An exposed phenylalanine sits on a helix at the heart of this binding site, with hydrophobic side chains nearby and charged ones around the rim. The target is a DUF3806 domain-containing protein from Agarivorans, possibly just one domain of it, and the binder is a 117-residue nanobody. Every structure and every outcome described here comes from computation, not from measurement.

Target sequence: MDAKEFTELMQNSAKDAVLFAKEEYQIELDFSLNSIADIDKIIAQLSIQALDDKALFTYSFLLGSYLGEVYIQSYNGHWLYEEETEDEPPQTFVVDGDKTFAFPSKIYHSLVGTEEHSINEYFEKIAEQTSVQ

Starting nanobody sequence: QVQLAESGGGLVQPGGSLRLSCSASGGDSTIYIMGWYRQAPGKQRELVASIYIAFTRKTNYADSVKGRFTISRDNVEKRVYLEMNNLKPEDTAVYYCNADTPLRDYWGQGTQVTVSS

The two are predicted to dock like this:
């Protein structure tokens, strides 16, 4: 999959997240930094459910694509897909200069309860680091 | 709405081969996974094979078809294939194409596969 196709896939997935939040939780996502707190609300609701691997994959990329689009619209950057290597699985990143963000992975760990900080706290840290530029 | 079009079913002798095809069109939701399920009379629908369309190329197979069936996808289009080799009478079923999106699952109308001497 080339870079243009991957970017379109991630952008379309982020639009699906807006529809999902509205239909399932009556939450209006608007791609603003302020909306990131609403992602934590959605994660809390999903975490109540018994999520199998298919659901974890789906929600990780659904919500992770949204986070990446919020980042790109608020700051800068682009989507990067890294193919599988002998030592690593395929990965999805937002790249902004020297910064690399694995938003789908961040969502995954939040859903399974292995993440110490909320998504909103994570974005607050990003804002502190980006404003130093 | 996503629409699924299946083809390639039919009647074949034991040990024979068939190739099923499914194409996805329409809809405004991202398809993450496509696959094939089958249902024999009086039995529950069961997974045969699935393939990730987005983000990875991982495949899954039911134990009963490993080594005989191969799922693959078109690199450019939302289309998947099921190559079925060394077919057995127990493979007789209606085979359904499935597409998974974040909002809902989509199903084809099904194609009959009959393995009989």
């Amino acid at each position: 999959m080339d870079a243009k196709e991957f970017t379109e896939l991630m952008q379309n997935s982020a639009k699906d997240a807006v529809l999902f939040a509205k239909e399932e939780y009556q939450i209006e996502l608007d791609f603003s930094l302020n909306s990131i707190a609403d992602i934590d609300k959605i994660i809390a609701q999903l975490s109540i459910q018994a999520l199998d691997d298919k659901a974890l994959f789906t929600y990780s990329f659904l919500l992770g694509s949204y986070l990446g689009e919020v980042y790109i619209q608020s700051y800068n950057g682009h989507w990067l897909y890294e193919e599988e290597t002998e030592d690593e699985p395929p990965q999805t990143f937002v790249v902004d200069g020297d910064k690399t963000f694995a938003f789908p992975s961040k969502i995954y760990h939040s859903l399974v309860g292995t993440e110490e900080h909320s998504i909103n706290e994570y974005f607050e840290k990003i804002a502190e680091q980006t404003s130093v530029q | 709405q996503v629409q699924l079009a299946e083809s390639g079913g039919g009647l074949v002798q034991p040990g024979g081969s068939l190739r099923l095809s499914c194409s996805a069109s329409g809809g405004d939701s991202t398809i993450y996974i496509m696959g094939w399920y089958r249902q024999a009379p009086g039995k529950q629908r069961e997974l045969v094979a699935s393939i990730y369309i987005a983000f990875t190329r991982k495949t899954n197979y039911a134990d009963s078809v490993k080594g005989r069936f191969t799922i693959s996808r078109d690199n450019v289009e939302k289309r998947v294939y099921l190559e079925m080799n060394n077919l057995k009478p127990e493979d007789t079923a209606v085979y359904y194409c499935n597409a998974d999106t974040p909002l809902r699952d989509y199903w084809g109308q099904g194609t009959q596969v009959t393995v009989s001497s």

Residues are numbered sequentially along each chain, without an antibody numbering scheme. The exposed phenylalanine is target Phe57, and in the starting model the nanobody's CDR2 loop gathers around it with Tyr52, Phe55 and Thr56. In CDR1, Thr30 and Tyr32 form hydrogen bonds with target Asp16 and Ser13, respectively. CDR3 lays Pro102 against target Thr58 and Leu62 and Leu103 against target Phe20, while its Asp100 forms a salt bridge with target Lys54. Each variant is built on and compared with the baseline, the best design so far, which at first is the starting nanobody.

The first variant, D28I/R104D, ranks about level with the baseline. In CDR1, Asp28 only grazes target Asp16, and isoleucine does the same. In CDR3, Arg104 forms a salt bridge with target Glu23, whereas aspartate, which shares the glutamate's charge, finds no lasting partner. The bridge may be worth little, as is common for exposed ion pairs, or the two substitutions may offset each other. Neither is kept.

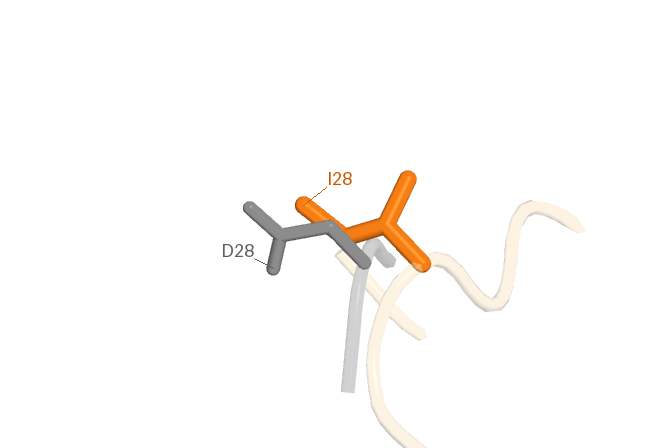
D28I, with no target residue near enough to draw; close-ups show the old side chain in gray, the new one in orange and target residues in blue. Here and below, any dashes link polar atoms that lie close in one sampled model; a bond that most other predictions lack is treated as absent in the text.

For Y32I/Y52G, the predicted effect is negative. In the baseline, Tyr32 of CDR1 hydrogen-bonds to target Ser13 and leans on Thr58, while Tyr52 of CDR2 rests against target Phe57. Isoleucine has no hydroxyl and glycine no side chain, so lost bonding and packing are plausible causes. The variant cannot be placed reliably on the target, however, and neither substitution can be singled out. Both tyrosines stay.

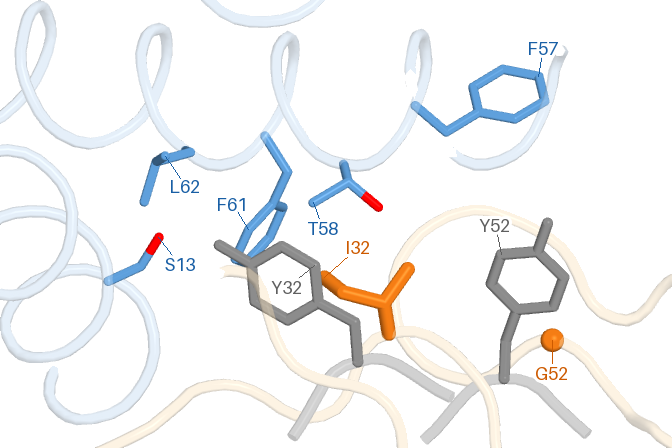
Y32I/Y52G beside target Ser13, Phe57, Thr58, Phe61 and Leu62.

S29N leaves the ranking essentially unchanged. Ser29 of CDR1 brushes target Asp16, and the longer asparagine brushes Leu19 as well without engaging either firmly. The position seems too peripheral for this exchange of polar side chains to matter, and serine remains.

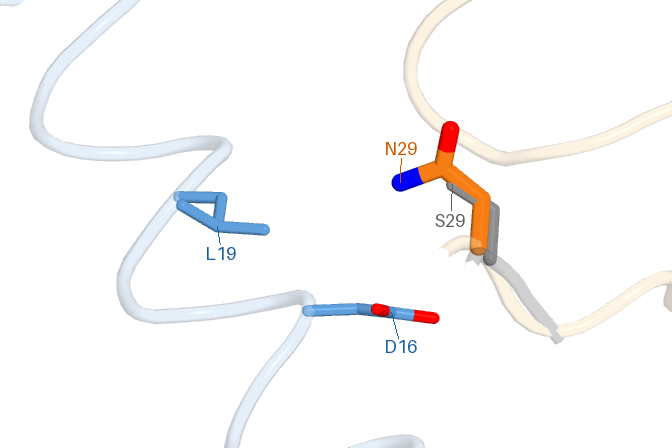
S29N near target Asp16 and Leu19.

D28E/P102L is computed to be unfavorable. Asp28 lies at the fringe by target Asp16, whereas Pro102 of CDR3 sits directly on target Thr58 and Leu62. The variant's binding geometry is uncertain, so its new contacts cannot be read. Leucine may fit the proline's space poorly, or glutamate may bring its negative charge closer to Asp16. The baseline stands.

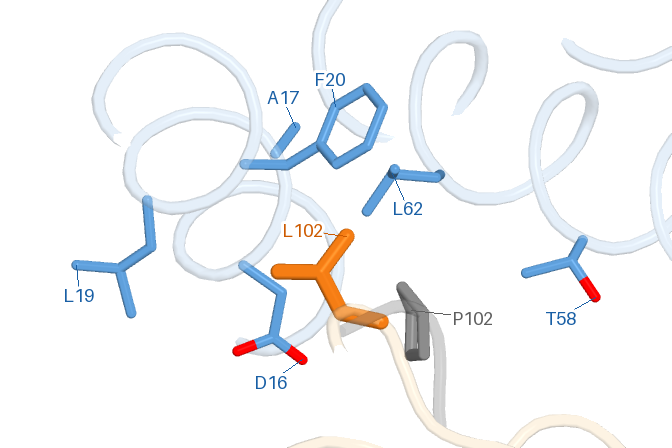
P102L among target Asp16, Ala17, Leu19, Phe20, Thr58 and Leu62.

With T30Q/Y32Q, the design ranks lower. In the baseline, Thr30 hydrogen-bonds to target Asp16 through both backbone and side chain, and Tyr32 engages target Ser13 and Thr58. Glutamine can also form hydrogen bonds, but it is flexible and has the shape of neither residue, which may loosen the fit of CDR1. No dependable model of the complex is available to confirm this, and the pair is dropped.

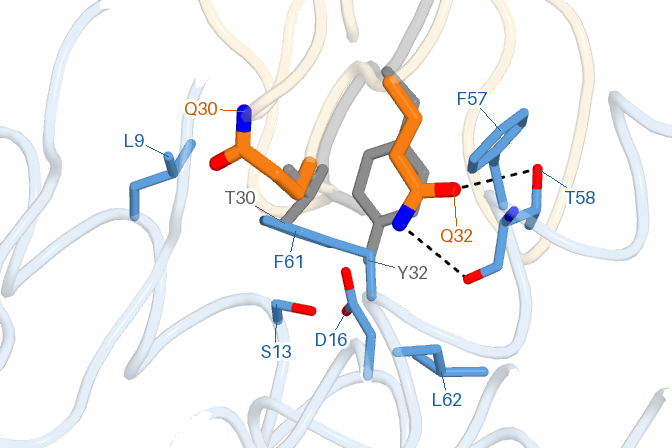
T30Q/Y32Q with nearby target residues, including Ser13, Asp16, Thr58 and Phe61.

D28T/T30V is predicted to strengthen binding. Thr28 makes the same glancing contact with target Asp16 as the aspartate it replaces. At position 30, valine keeps threonine's branched shape but has a methyl in place of the hydroxyl. It gives up the side-chain hydrogen bond to Asp16, retains the backbone one, and settles against target Leu9, Asn12 and Ser13. Nearby, binder Tyr32 gains contact with target Phe61 and a hydrogen bond to the backbone of Leu62. The contacts suggest that better packing outweighs the lost bond, although this variant does not separate the substitutions. Both enter the baseline.

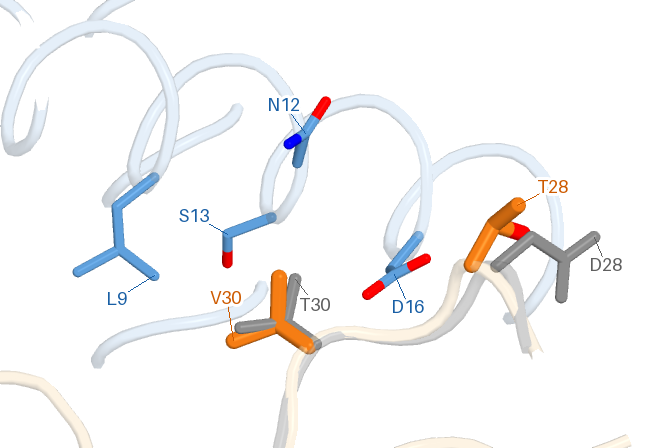
D28T/T30V alongside target Leu9, Asn12, Ser13 and Asp16.

Y52N ranks far lower. Tyr52 offers a broad aromatic surface to target Phe57, which a short, polar asparagine cannot reproduce. The variant has no well-defined position on the target, so the cause is inferred, but this single substitution shows how sensitive the position is. Tyrosine is retained.

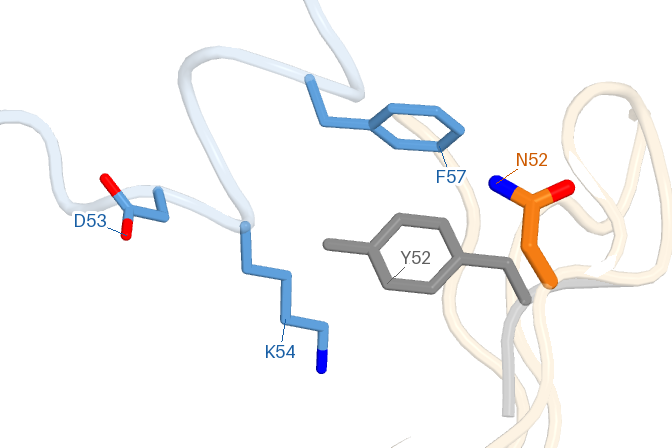
Y52N next to target Asp53, Lys54 and Phe57.

The predicted effect of V30T/A54G is negative. Val30 of CDR1 and Ala54 of CDR2 both touch target Leu9, and each substitution takes away a methyl group. Less nonpolar cover for Leu9 could explain the result, as could a looser CDR2 with glycine in it, but the modelled complex is too uncertain to tell. Neither change is carried forward.

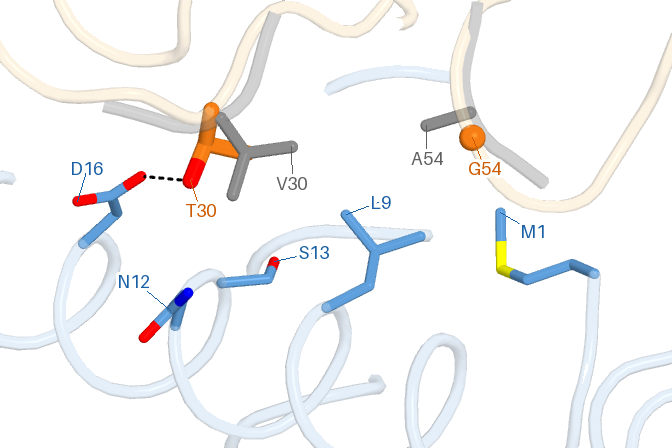
V30T/A54G with target Met1, Leu9, Asn12, Ser13 and Asp16.

I33V is computed to be favorable. Ile33 of CDR1 lies against target Lys54, whose long hydrocarbon stem can accommodate a nonpolar neighbor, and valine holds that contact with one carbon fewer. Elsewhere, a salt bridge present in the baseline between binder Arg57 and target Glu83 disappears. These contacts do not account for the gain. Val33 joins the baseline.

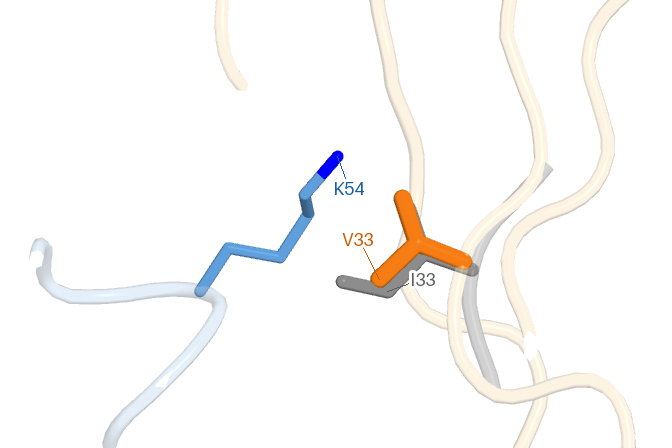
I33V beside target Lys54.

Y52W/R57G is predicted to weaken binding greatly. Tyr52 rests on target Phe57, while binder Arg57, also in CDR2, has no stable partner in this baseline. The variant yields no trustworthy arrangement on the target. Tryptophan is aromatic but may be too bulky for the tyrosine's place, and glycine may make the backbone too flexible. Either could be responsible, and both are discarded.

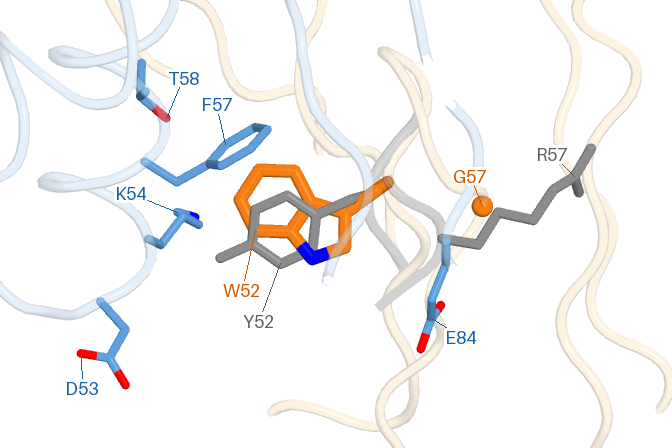
Y52W/R57G with target Asp53, Lys54, Phe57, Thr58 and Glu84.

Y32H/P102V ranks higher. Tyr32 hydrogen-bonds to target Ser13 and contacts Phe57, Thr58 and Phe61, of which the smaller histidine keeps only Thr58. In CDR3, valine preserves the proline's contacts with target Thr58 and Leu62 and also reaches Phe20 and Tyr59. A fuller fit in that largely hydrophobic patch may compensate for the losses at position 32, though histidine could be helping in a way the contacts do not reveal. The two are carried forward together.

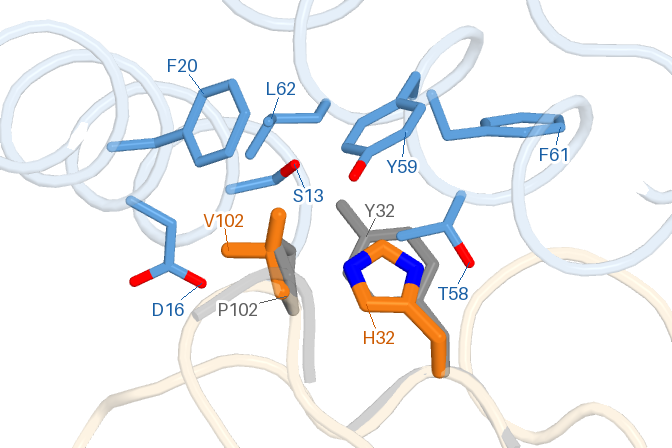
Y32H/P102V amid target residues including Ser13, Phe20, Thr58, Tyr59, Phe61 and Leu62.

A54V has a positive predicted effect. Where alanine touches target Leu9, the larger valine meets the ring of Phe61. Its CDR2 neighbors change partners too: Phe55 leaves target Leu9 and Met10 for Ser60 and Pro104, and binder Arg57 gains a hydrogen bond to target Tyr81. The added bulk appears to reseat the loop, so the benefit may extend beyond the substituted residue. This variant becomes the baseline.

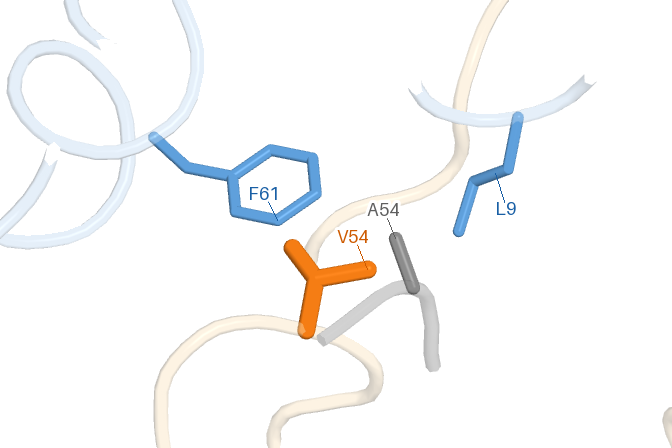
A54V with target Leu9 and Phe61.

V30T, now on its own, is computed to be strongly unfavorable. Val30 nestles against target Leu9, Asn12 and Ser13 while its backbone bonds to Asp16. With threonine, the nanobody no longer has a clear placement. Because the two side chains are nearly the same size, polarity is the likely cause, which supports the idea that valine contributes to the earlier gain from D28T/T30V. Val30 stays.

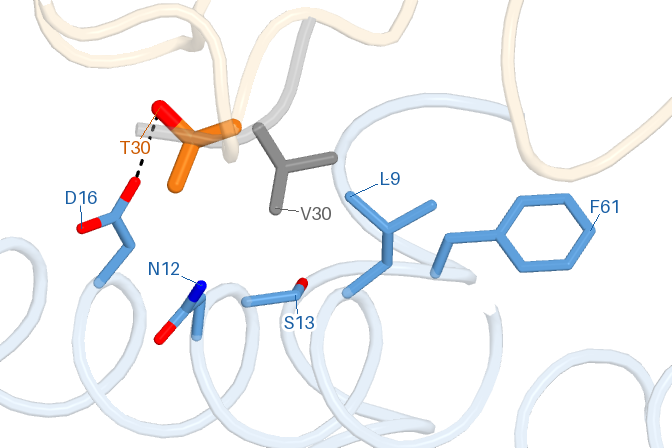
V30T near target Leu9, Asn12, Ser13, Asp16 and Phe61.

With F55Y, binding is predicted to strengthen. Phe55 of CDR2 lies among target Phe57, Ser60, Phe61, Pro104 and Tyr108, and tyrosine keeps all of these except Tyr108. No hydrogen bond appears for the added hydroxyl, so the contacts leave the improvement unexplained. Tyr55 is adopted.

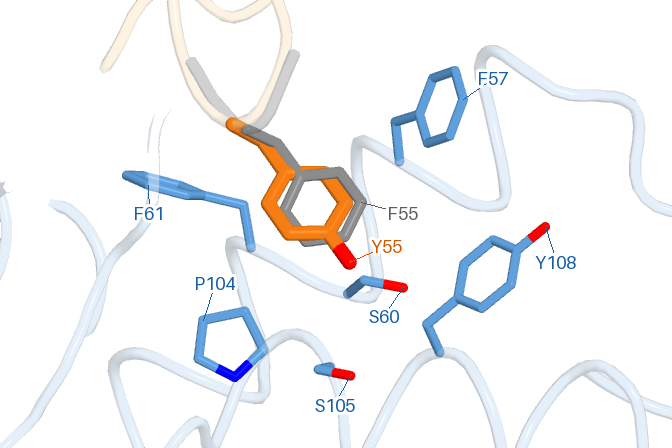
F55Y among target Phe57, Ser60, Phe61, Pro104, Ser105 and Tyr108.

Y55K ranks much lower than the baseline. Lysine still reaches target Phe57 and Phe61 but loses the tyrosine's contacts with Ser60 and Pro104. A slender, flexible chain probably fills this space less well than a ring, and it brings a charge into mostly nonpolar surroundings. The substitution is not kept.

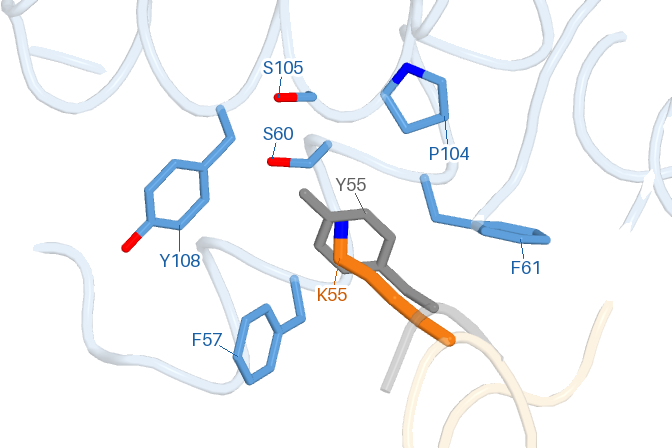
Y55K among target Phe57, Ser60, Phe61, Pro104, Ser105 and Tyr108.

The best design overall is therefore the one reached with F55Y, which carries D28T/T30V/Y32H/I33V/A54V/F55Y/P102V. It ranks far higher than the starting nanobody, and its interface is predicted with confidence.

Final nanobody sequence: QVQLAESGGGLVQPGGSLRLSCSASGGTSVIHVMGWYRQAPGKQRELVASIYIVYTRKTNYADSVKGRFTISRDNVEKRVYLEMNNLKPEDTAVYYCNADTVLRDYWGQGTQVTVSS

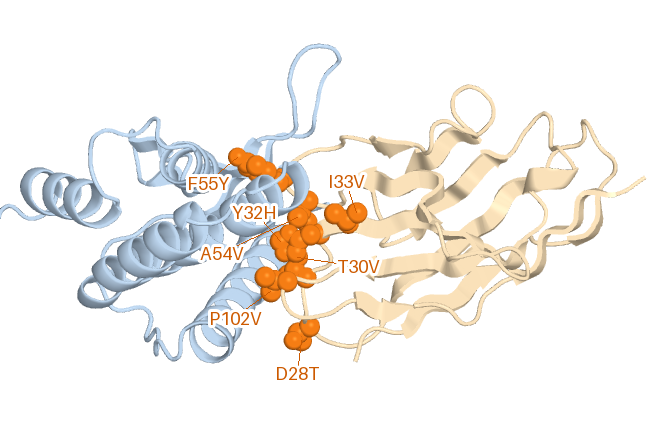
The whole final complex, with the target in pale blue, the binder in pale orange and side chains that differ from the start as orange spheres.

Against this target, the predictions favor a CDR2 that covers Phe57 and Phe61 with aromatic and compact nonpolar side chains. Binder Tyr52 lies on target Phe57 and, in the final model, hydrogen-bonds to the backbone of Lys54. Position 54 does better with valine than alanine, and position 55 prefers a ring, with tyrosine ahead of phenylalanine.

In the other loops, the predictions favor small, branched hydrophobic residues: Val30 against target Leu9, Asn12 and Ser13, with its backbone bonded to Asp16, and Val33 against target Lys54. Binder Val102, on target Phe20, Thr58 and Leu62, is supported only as a pair with His32, which ends up against target Thr58 and Phe61. Around this core, binder Leu103 covers target Leu19 and Phe20, and binder Asp100 and Arg57 form salt bridges with target Lys54 and Glu83, respectively, although no variant isolates their value. Binder positions 28 and 29 make only marginal contact.

The changes to avoid, according to the predictions, are a polar side chain at position 30, lysine in place of the ring at 55, and replacement of Tyr52, since every variant that alters it ranks lower.